# Fitting an antibody to an S1 RNA-binding domain

How can an antibody cover an oily patch without leaving nearby charges unpaired? This site on an S1 RNA-binding domain-containing protein from Actinomycetes poses that problem, mixing phenylalanine, leucine and proline with lysine, arginine and glutamate.

Target sequence: MTETLLSSGDEIAVTITAVKPFGMFVETAAGVPGLVRGSGADIGDVVRVGVVEFDPAARRFSATLA

Starting antibody variable domains: VH: QVQLVQSGAEVKKPGSSVKVSCKASGGSIKMSVISWVRQAPGQGLEWMGWIIPFLGKTNYAQKFQGRVIITADESSNTAYMELNSLKSEDTAVYYCAKIDVNIGFFTDSDDEDVEEIWGQGTMVTVSS VL: DIVLTQTPLSLPVSLGDQASISCRSSQSLLNSNGNTMLHWYLQKPGQSPKLLIYKVSNRLSGVPDRFSGSGSGTDFTLKISRVEAEDLGVYFCSQDGSGLTFTFGAGTKLELK

Backbone model:
């Protein structure tokens, strides 16, 4: 049974796990990985993001800074 | 599993343009790095550029800046590479690849299975 | 751009030999996350390149343990402990240390004597 962990439009807290020139990698408290458009945070920071899309097959999401 | 299927071989005249397609199946390209790499006959590999469709972000090798345009159409799950002002030295096999060389694209862990998928290549011949 | 210099360009071997291929980078490949972004590919005749080893020493699933990668800083090595016929082809090192650009070495052709 596959369930959606996140939905488009959710506003959630995530931890920055990597910073790249093109964007930031993040992780939810449950360990769900994501990609955030934006910059200005450091590894280990907790930021709020708006979920753009969740891919249930890959168990990963895309988001923008809130 | 993601598979990448590229458009067929092309023969072009100098000064013209070519647009090669790279259609993915078995997975979305939206949150992927899609790279284009070429190989002239008997030569090594030359990276041309990449796109990350979700971010709307591209980057090109300096050699191709101004001549290459890499795009993606998320609705058809297809990436494109267009090379303009073709010269005879542009004769090559052009590959698209989902290159997962940034380990930890979604996590910073070595425990993830890493997959890298290449298209079959598209021969582009530029001759007068 | 970061230049990768492979040596040798041609490596004749007998089956069962150990093979060693060097890749030197013009600058450090350490990224901001603490990973060294040096990778190894094999291209067999008539095929697309295939990734063997990523981040210096991590073998992809299905790559035999006779392949090993090592190195640090700017100097890296791919070793094959006992060459088999399926190992023949051209080996490329590659890098994406900046997270923006990729480059490849010129290749090392592993071939029978």

All structures and outcomes here are a model's predictions, not laboratory measurements. Numbering is sequential along each chain. Each mutant is built from and compared with the parent, the best design so far.

## The CDR-H2 loop and its neighbors

What follows from heavy-chain Phe54Val + Phe105Tyr and light-chain Asn33Asp + Gly99Asp? Phe54 lies against target Leu35, Val52, Ser62 and Ala63, and Asn33 against Ala18. Gly99 grazes the target, while Phe105 is free.

Result: The mutant scores below the parent and cannot be placed reliably. Valine may underfill the ring's space, but no mutation is isolated.

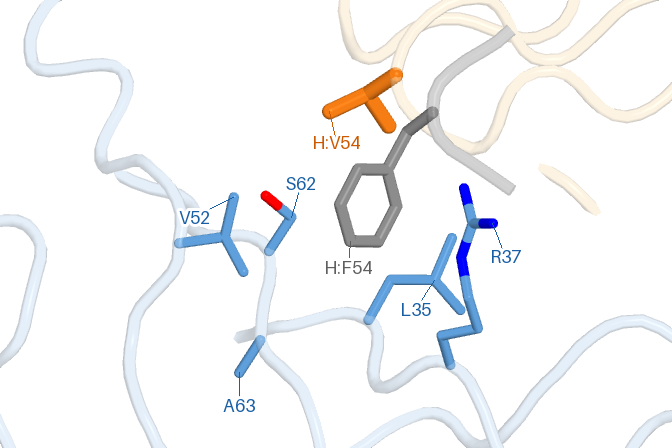
Heavy-chain Phe54Val near target Leu35, Val52 and Ser62, with the old side chain gray, the new orange and the target blue. Each close-up shows one of several predicted models, with close polar atoms joined by dashes; the text counts only contacts that most of the models share.

How does heavy-chain Leu55Glu + Lys57Thr + Phe105Leu with light-chain Leu100Thr fare? Leu55 meets target Phe22, Leu35 and Arg37, Lys57 brushes Phe22, and Leu100 covers Pro21. Phe105 is free.

Result: Predicted affinity decreases, and the pose becomes uncertain. Replacing leucines with polar residues plausibly costs hydrophobic contact.

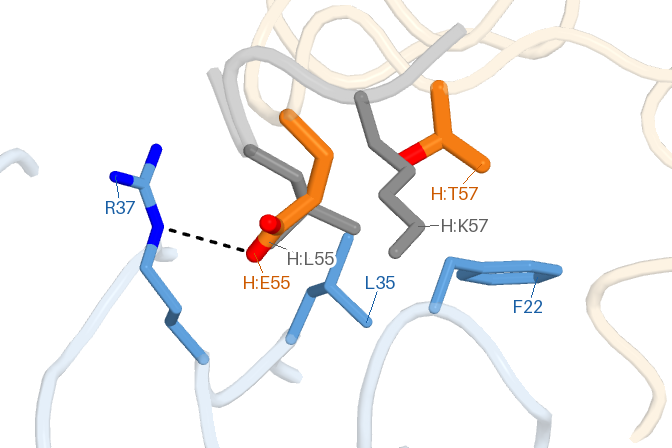
Heavy-chain Leu55Glu + Lys57Thr beside target Phe22, Leu35 and Arg37.

What about heavy-chain Val101Leu with light-chain Ser98Asp? Val101, in CDR-H3, has no stable partner, and Ser98 skims target Pro21.

Result: It scores about level with the parent, which is retained. Leu101 reaches target Phe25 and Leu35, without evident benefit.

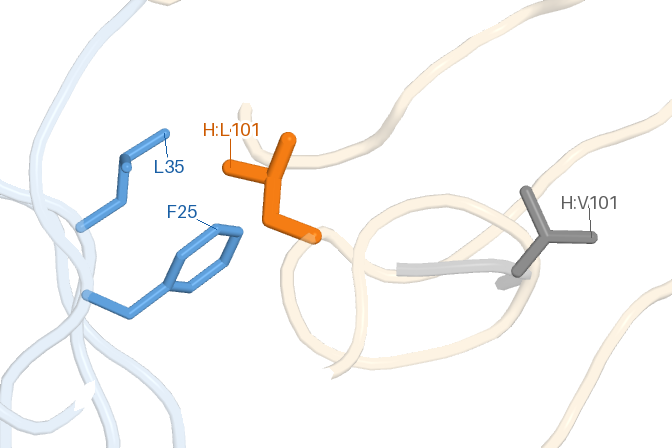
Heavy-chain Val101Leu near target Phe25 and Leu35.

Does heavy-chain Phe54Arg + Gly104Met + Phe105Asp with light-chain Asn33Trp help or hurt? Only Phe54, beside target Leu35, and Asn33, beside Ala18, make steady contact beforehand.

Result: The calculation disfavors it and finds no dependable pose. Arginine may sit poorly between target Leu35 and the positive Arg37.

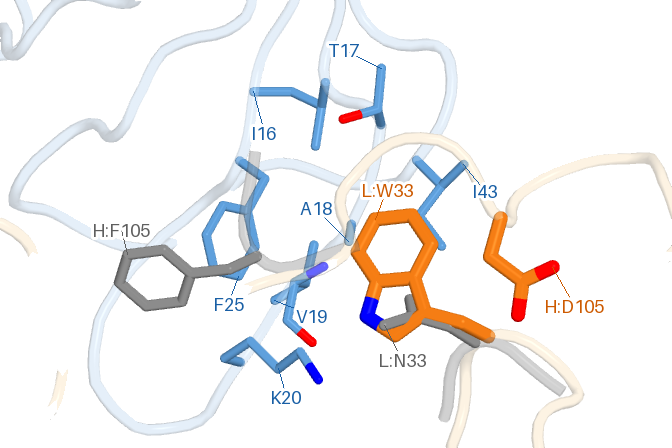
Light-chain Asn33Trp and heavy-chain Phe105Asp, overlaid on the earlier pose near target Ala18, Lys20 and Phe25.

## The face around target Phe25 and Leu35

What does heavy-chain Leu55Trp + Asn102Phe do? Leu55 touches target Phe22, Leu35 and Arg37, while Asn102 has no lasting contact.

Result: Predicted affinity increases, and this becomes the parent. In a shifted pose, Trp55 hydrogen-bonds to the backbone of target Phe22 and Val36, while Phe102 spreads over Phe25, Pro33, Gly34, Leu35 and Arg60. Either ring could help by burying nonpolar surface.

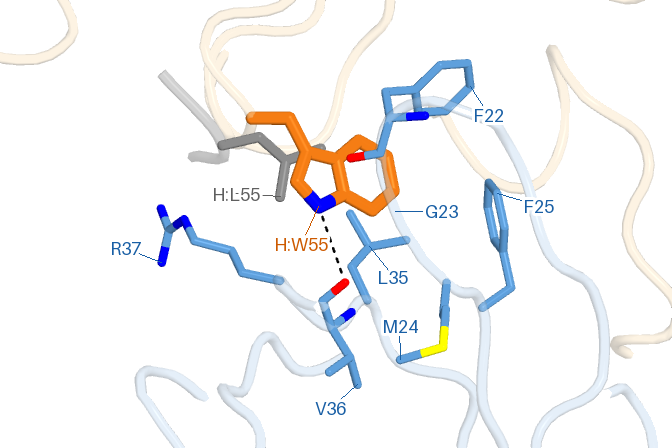
Heavy-chain Leu55Trp among target Phe22, Phe25, Leu35 and Val36.

How does heavy-chain Phe54Tyr + Phe102Ser + Thr107Val + Asp108Leu compare? Phe54 rests along target Leu35 through Arg37, Phe102 covers the Pro33 patch, Thr107 meets Ala18 and Phe25, and Asp108 is free.

Result: It scores far below the parent, with no trustworthy pose. Losing the broad cover of Phe102 is a likely contributor.

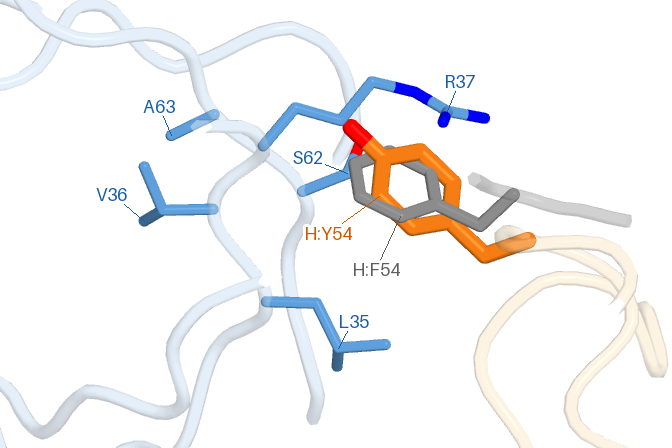
Heavy-chain Phe54Tyr beside target Leu35, Arg37 and Ser62.

What happens with heavy-chain Phe54Thr + Val101Leu? Phe54 contacts target Leu35, Val36, Arg37 and Ser62, and Val101 now touches Phe25 and Leu35.

Result: By the model, binding is less likely. The pose moves, Leu101 trades target Leu35 for Phe22, Thr54 only grazes Ser62, and Trp55 loses its hydrogen bond to Val36. In this setting, threonine apparently cannot replace the ring's contacts.

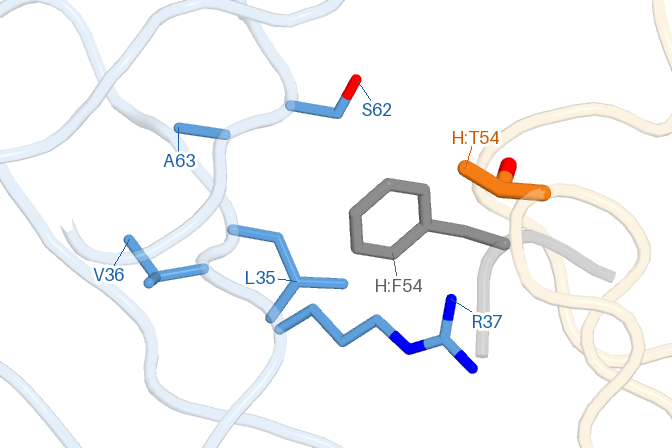
Heavy-chain Phe54Thr near target Leu35, Arg37 and Ser62.

What is the effect of heavy-chain Asp100Ala + Phe102Met? Asp100 forms a salt bridge with target Arg60, which Phe102 also touches at the edge of its patch.

Result: Predicted affinity decreases. The antibody shifts and neither replacement holds a contact, suggesting that the charge, the ring or both anchor CDR-H3.

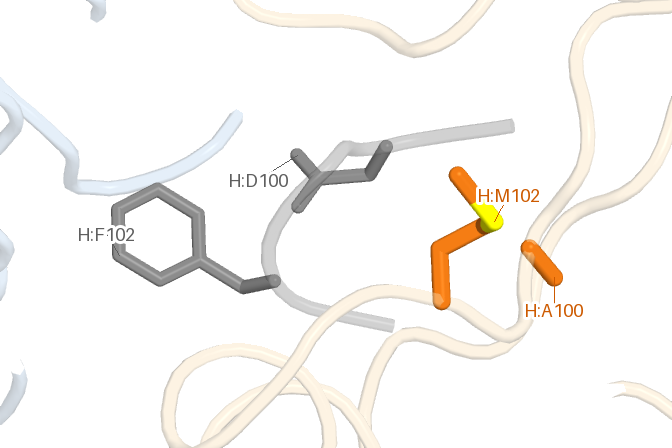
Heavy-chain Asp100Ala + Phe102Met, with no target residue close enough to draw.

Where does heavy-chain Phe54Tyr + Phe105Asn + Thr107Ile + Ser109Ala land? Phe54 adjoins target Leu35 and Ser62, and Thr107 meets Ala18 and Phe25. Phe105 skims Lys20 and Phe25, and Ser109 skims Pro33.

Result: Below the parent in score. Tyr54 hydrogen-bonds to the target Ala63 backbone and Ile107 reaches Thr17 and Pro33, while Asn105 and Ala109 touch nothing steadily. These contacts do not clearly explain the decline.

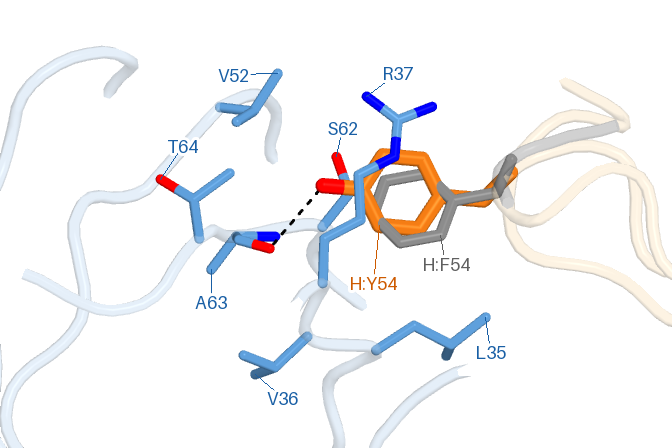
Heavy-chain Phe54Tyr beside target Leu35, Ser62 and Ala63.

## CDR-H3 and the charged rim

What comes of heavy-chain Val101Leu + Ile103Lys with light-chain Asn33Asp + Ser98Asp? Val101 touches target Phe25 and Leu35, and the others lack steady partners.

Result: The calculation favors this mutant, making it the parent. Leu101 adds target Phe22, and Asp33 forms a salt bridge with Lys20. Asp98 only brushes Pro21, and Lys103 stays free. Fuller packing and charge pairing are plausible causes, though neither is isolated.

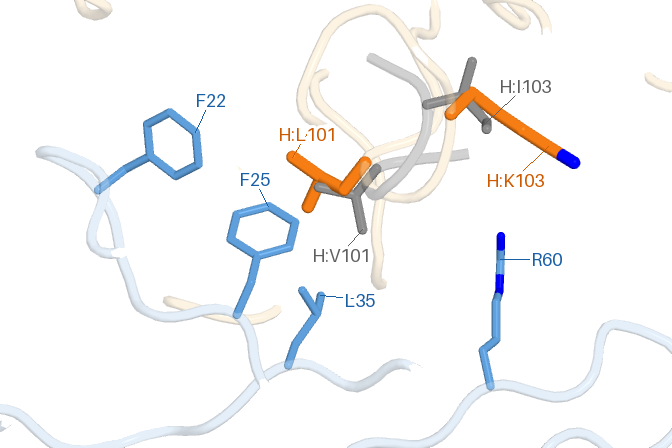
Heavy-chain Val101Leu + Ile103Lys near target Phe22, Phe25 and Leu35.

How does heavy-chain Leu101Ala with light-chain Asp33Gly perform? Leu101 sits against target Phe22, Phe25 and Leu35, and Asp33 pairs with Lys20.

Result: Predicted affinity decreases sharply. Alanine hardly reaches the patch and glycine cannot form the salt bridge, so both losses may count.

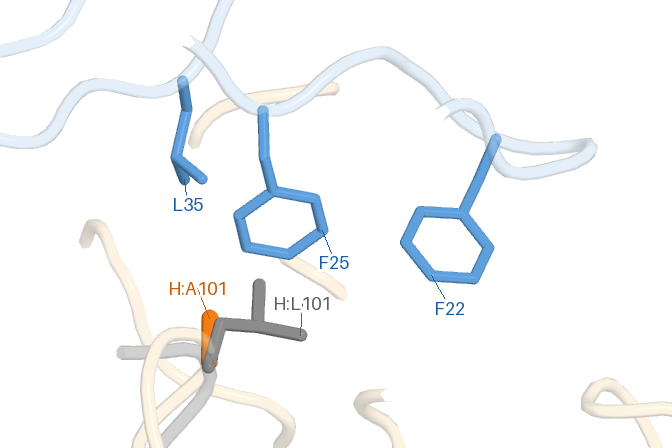
Heavy-chain Leu101Ala facing target Phe22, Phe25 and Leu35.

What about heavy-chain Lys30Arg + Phe102Asn? Lys30, in CDR-H1, pairs with target Glu53 near the like-charged Arg37. Phe102 covers Pro33, Gly34, Leu35 and Arg60.

Result: The model finds binding much less likely and gives no reliable pose. Arginine preserves the charge, so the small, polar Asn102 is the likelier cause, though unproven.

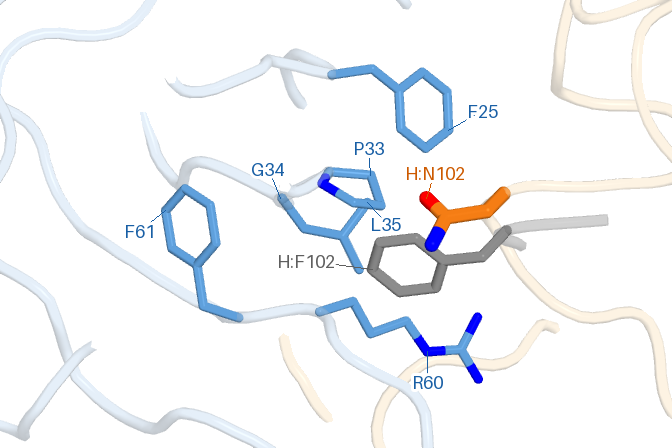
Heavy-chain Phe102Asn near target Pro33, Leu35 and Arg60.

What follows from heavy-chain Lys30Arg + Lys57Asn with light-chain Asp33Asn + Asp98Ser? Lys30 pairs with target Glu53 and Asp33 with Lys20. Lys57 lies against Phe22 and hydrogen-bonds to its backbone, while Asp98 grazes Pro21.

Result: It scores far below the parent. Arg30 keeps its salt bridge, but Asn57 scarcely meets target Phe22, and Asn33 and Ser98 lose contact. Heavy-chain Asp108 takes over pairing with Lys20, apparently without making up for the losses.

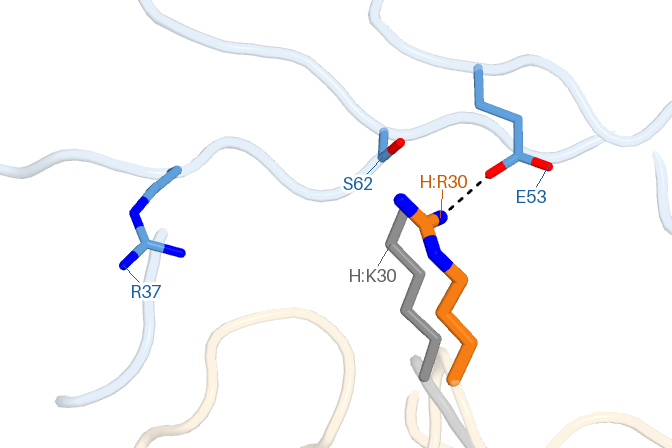
Heavy-chain Lys30Arg near target Arg37, Glu53 and Ser62.

## Between target Phe22 and Arg37

How does heavy-chain Trp55Leu + Asp100Glu + Leu101Phe + Phe102Asn compare? Trp55 spans target Phe22 to Arg37, Asp100 pairs with Arg60, and Leu101 and Phe102 flank Leu35.

Result: The calculation strongly disfavors it. Leu55 still touches target Phe22, Leu35 and Arg37, but the pose shifts and all the mutated CDR-H3 residues disengage, probably removing an anchor.

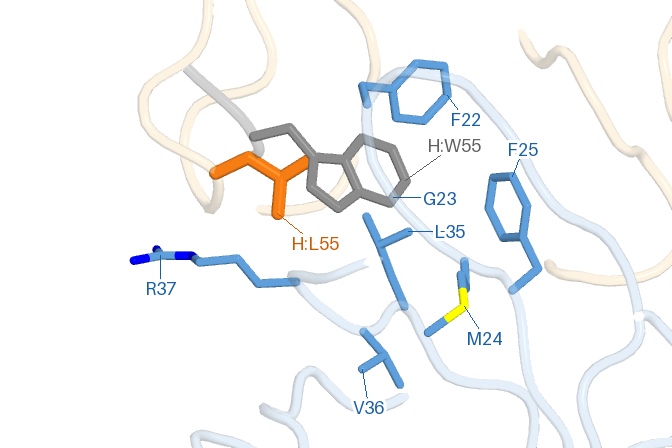
Heavy-chain Trp55Leu near target Phe22, Leu35 and Arg37.

And heavy-chain Trp55Leu + Leu101Phe? Trp55 also hydrogen-bonds to the target Val36 backbone, and Leu101 meets Phe22, Phe25 and Leu35.

Result: Predicted affinity decreases steeply. Phe101 keeps the same partners, while Leu55 loses the hydrogen bond and touches only target Phe22 and Arg37. Leucine may fit poorly with these neighbors, or Phe101 may be too bulky.

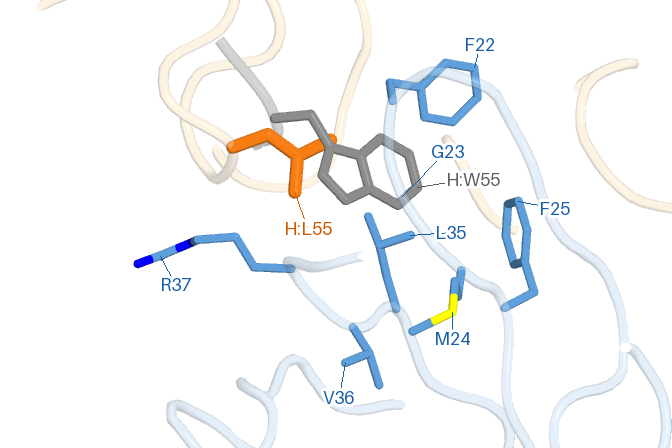
Heavy-chain Trp55Leu beside target Phe22, Val36 and Arg37.

What does heavy-chain Phe54Thr + Trp55Leu do? Both rings touch target Leu35 and Arg37. Phe54's backbone hydrogen-bonds to Arg37, and Trp55 bonds to the Val36 backbone.

Result: The mutant scores far above the parent and replaces it. Thr54 hydrogen-bonds to target Glu53 and Ser62. Leu55 contacts Phe22, Leu35 and Arg37, taking over the backbone bond to Arg37. Each mutation appeared earlier in a disfavored mutant, suggesting that they depend on their neighbors: shrinking both may let the loop settle differently.

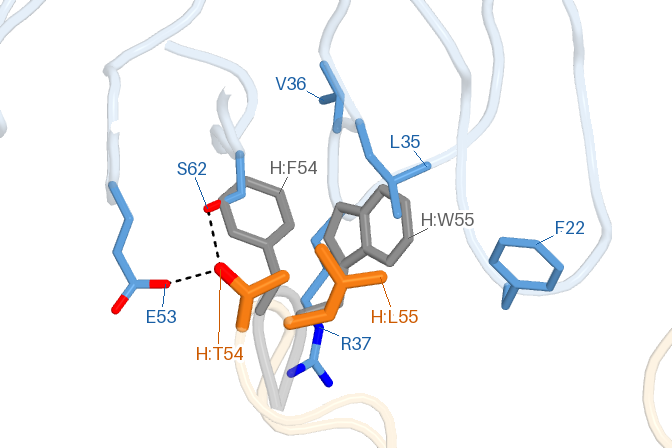
Heavy-chain Phe54Thr + Trp55Leu near target Phe22, Arg37, Glu53 and Ser62.

## The whole interface

This last mutant is the best overall, with a confidently modelled interface and a score far above the start. It carries heavy-chain Phe54Thr + Val101Leu + Asn102Phe + Ile103Lys and light-chain Asn33Asp + Ser98Asp, with heavy-chain Leu55 restored.

Final sequences: VH: QVQLVQSGAEVKKPGSSVKVSCKASGGSIKMSVISWVRQAPGQGLEWMGWIIPTLGKTNYAQKFQGRVIITADESSNTAYMELNSLKSEDTAVYYCAKIDLFKGFFTDSDDEDVEEIWGQGTMVTVSS VL: DIVLTQTPLSLPVSLGDQASISCRSSQSLLNSDGNTMLHWYLQKPGQSPKLLIYKVSNRLSGVPDRFSGSGSGTDFTLKISRVEAEDLGVYFCSQDGDGLTFTFGAGTKLELK

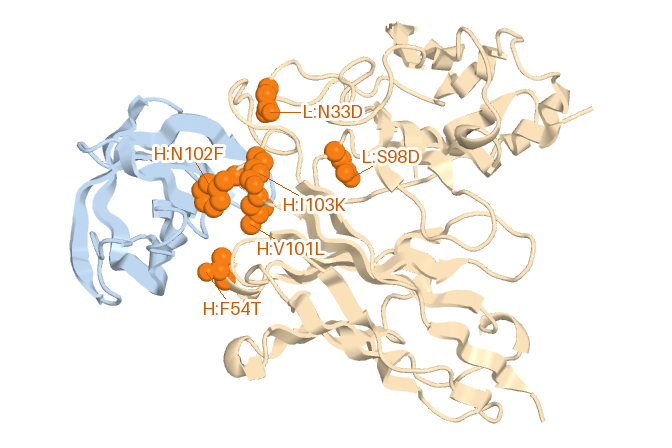
The final complex, with the target pale blue, the antibody pale orange and side chains that differ from the start as orange spheres.

The predictions favor hydrophobic cover for target Phe22, Phe25, Pro33 and Leu35, supplied by leucines at heavy-chain 55 and 101 and phenylalanine at 102. Around this core, they favor complementary charges: heavy-chain Lys30 for target Glu53, heavy-chain Asp100 for Arg60, and light-chain Asp33 for Lys20. At heavy-chain 54, the small hydroxyl-bearing threonine suits target Glu53 and Ser62 when Leu55 is beside it.

Mutants that give up the ring at heavy-chain 102, shrink 101 to alanine or put an acid at 55 are disfavored, though always alongside other mutations. Avoid those changes, and choose heavy-chain 54 and 55 as a pair.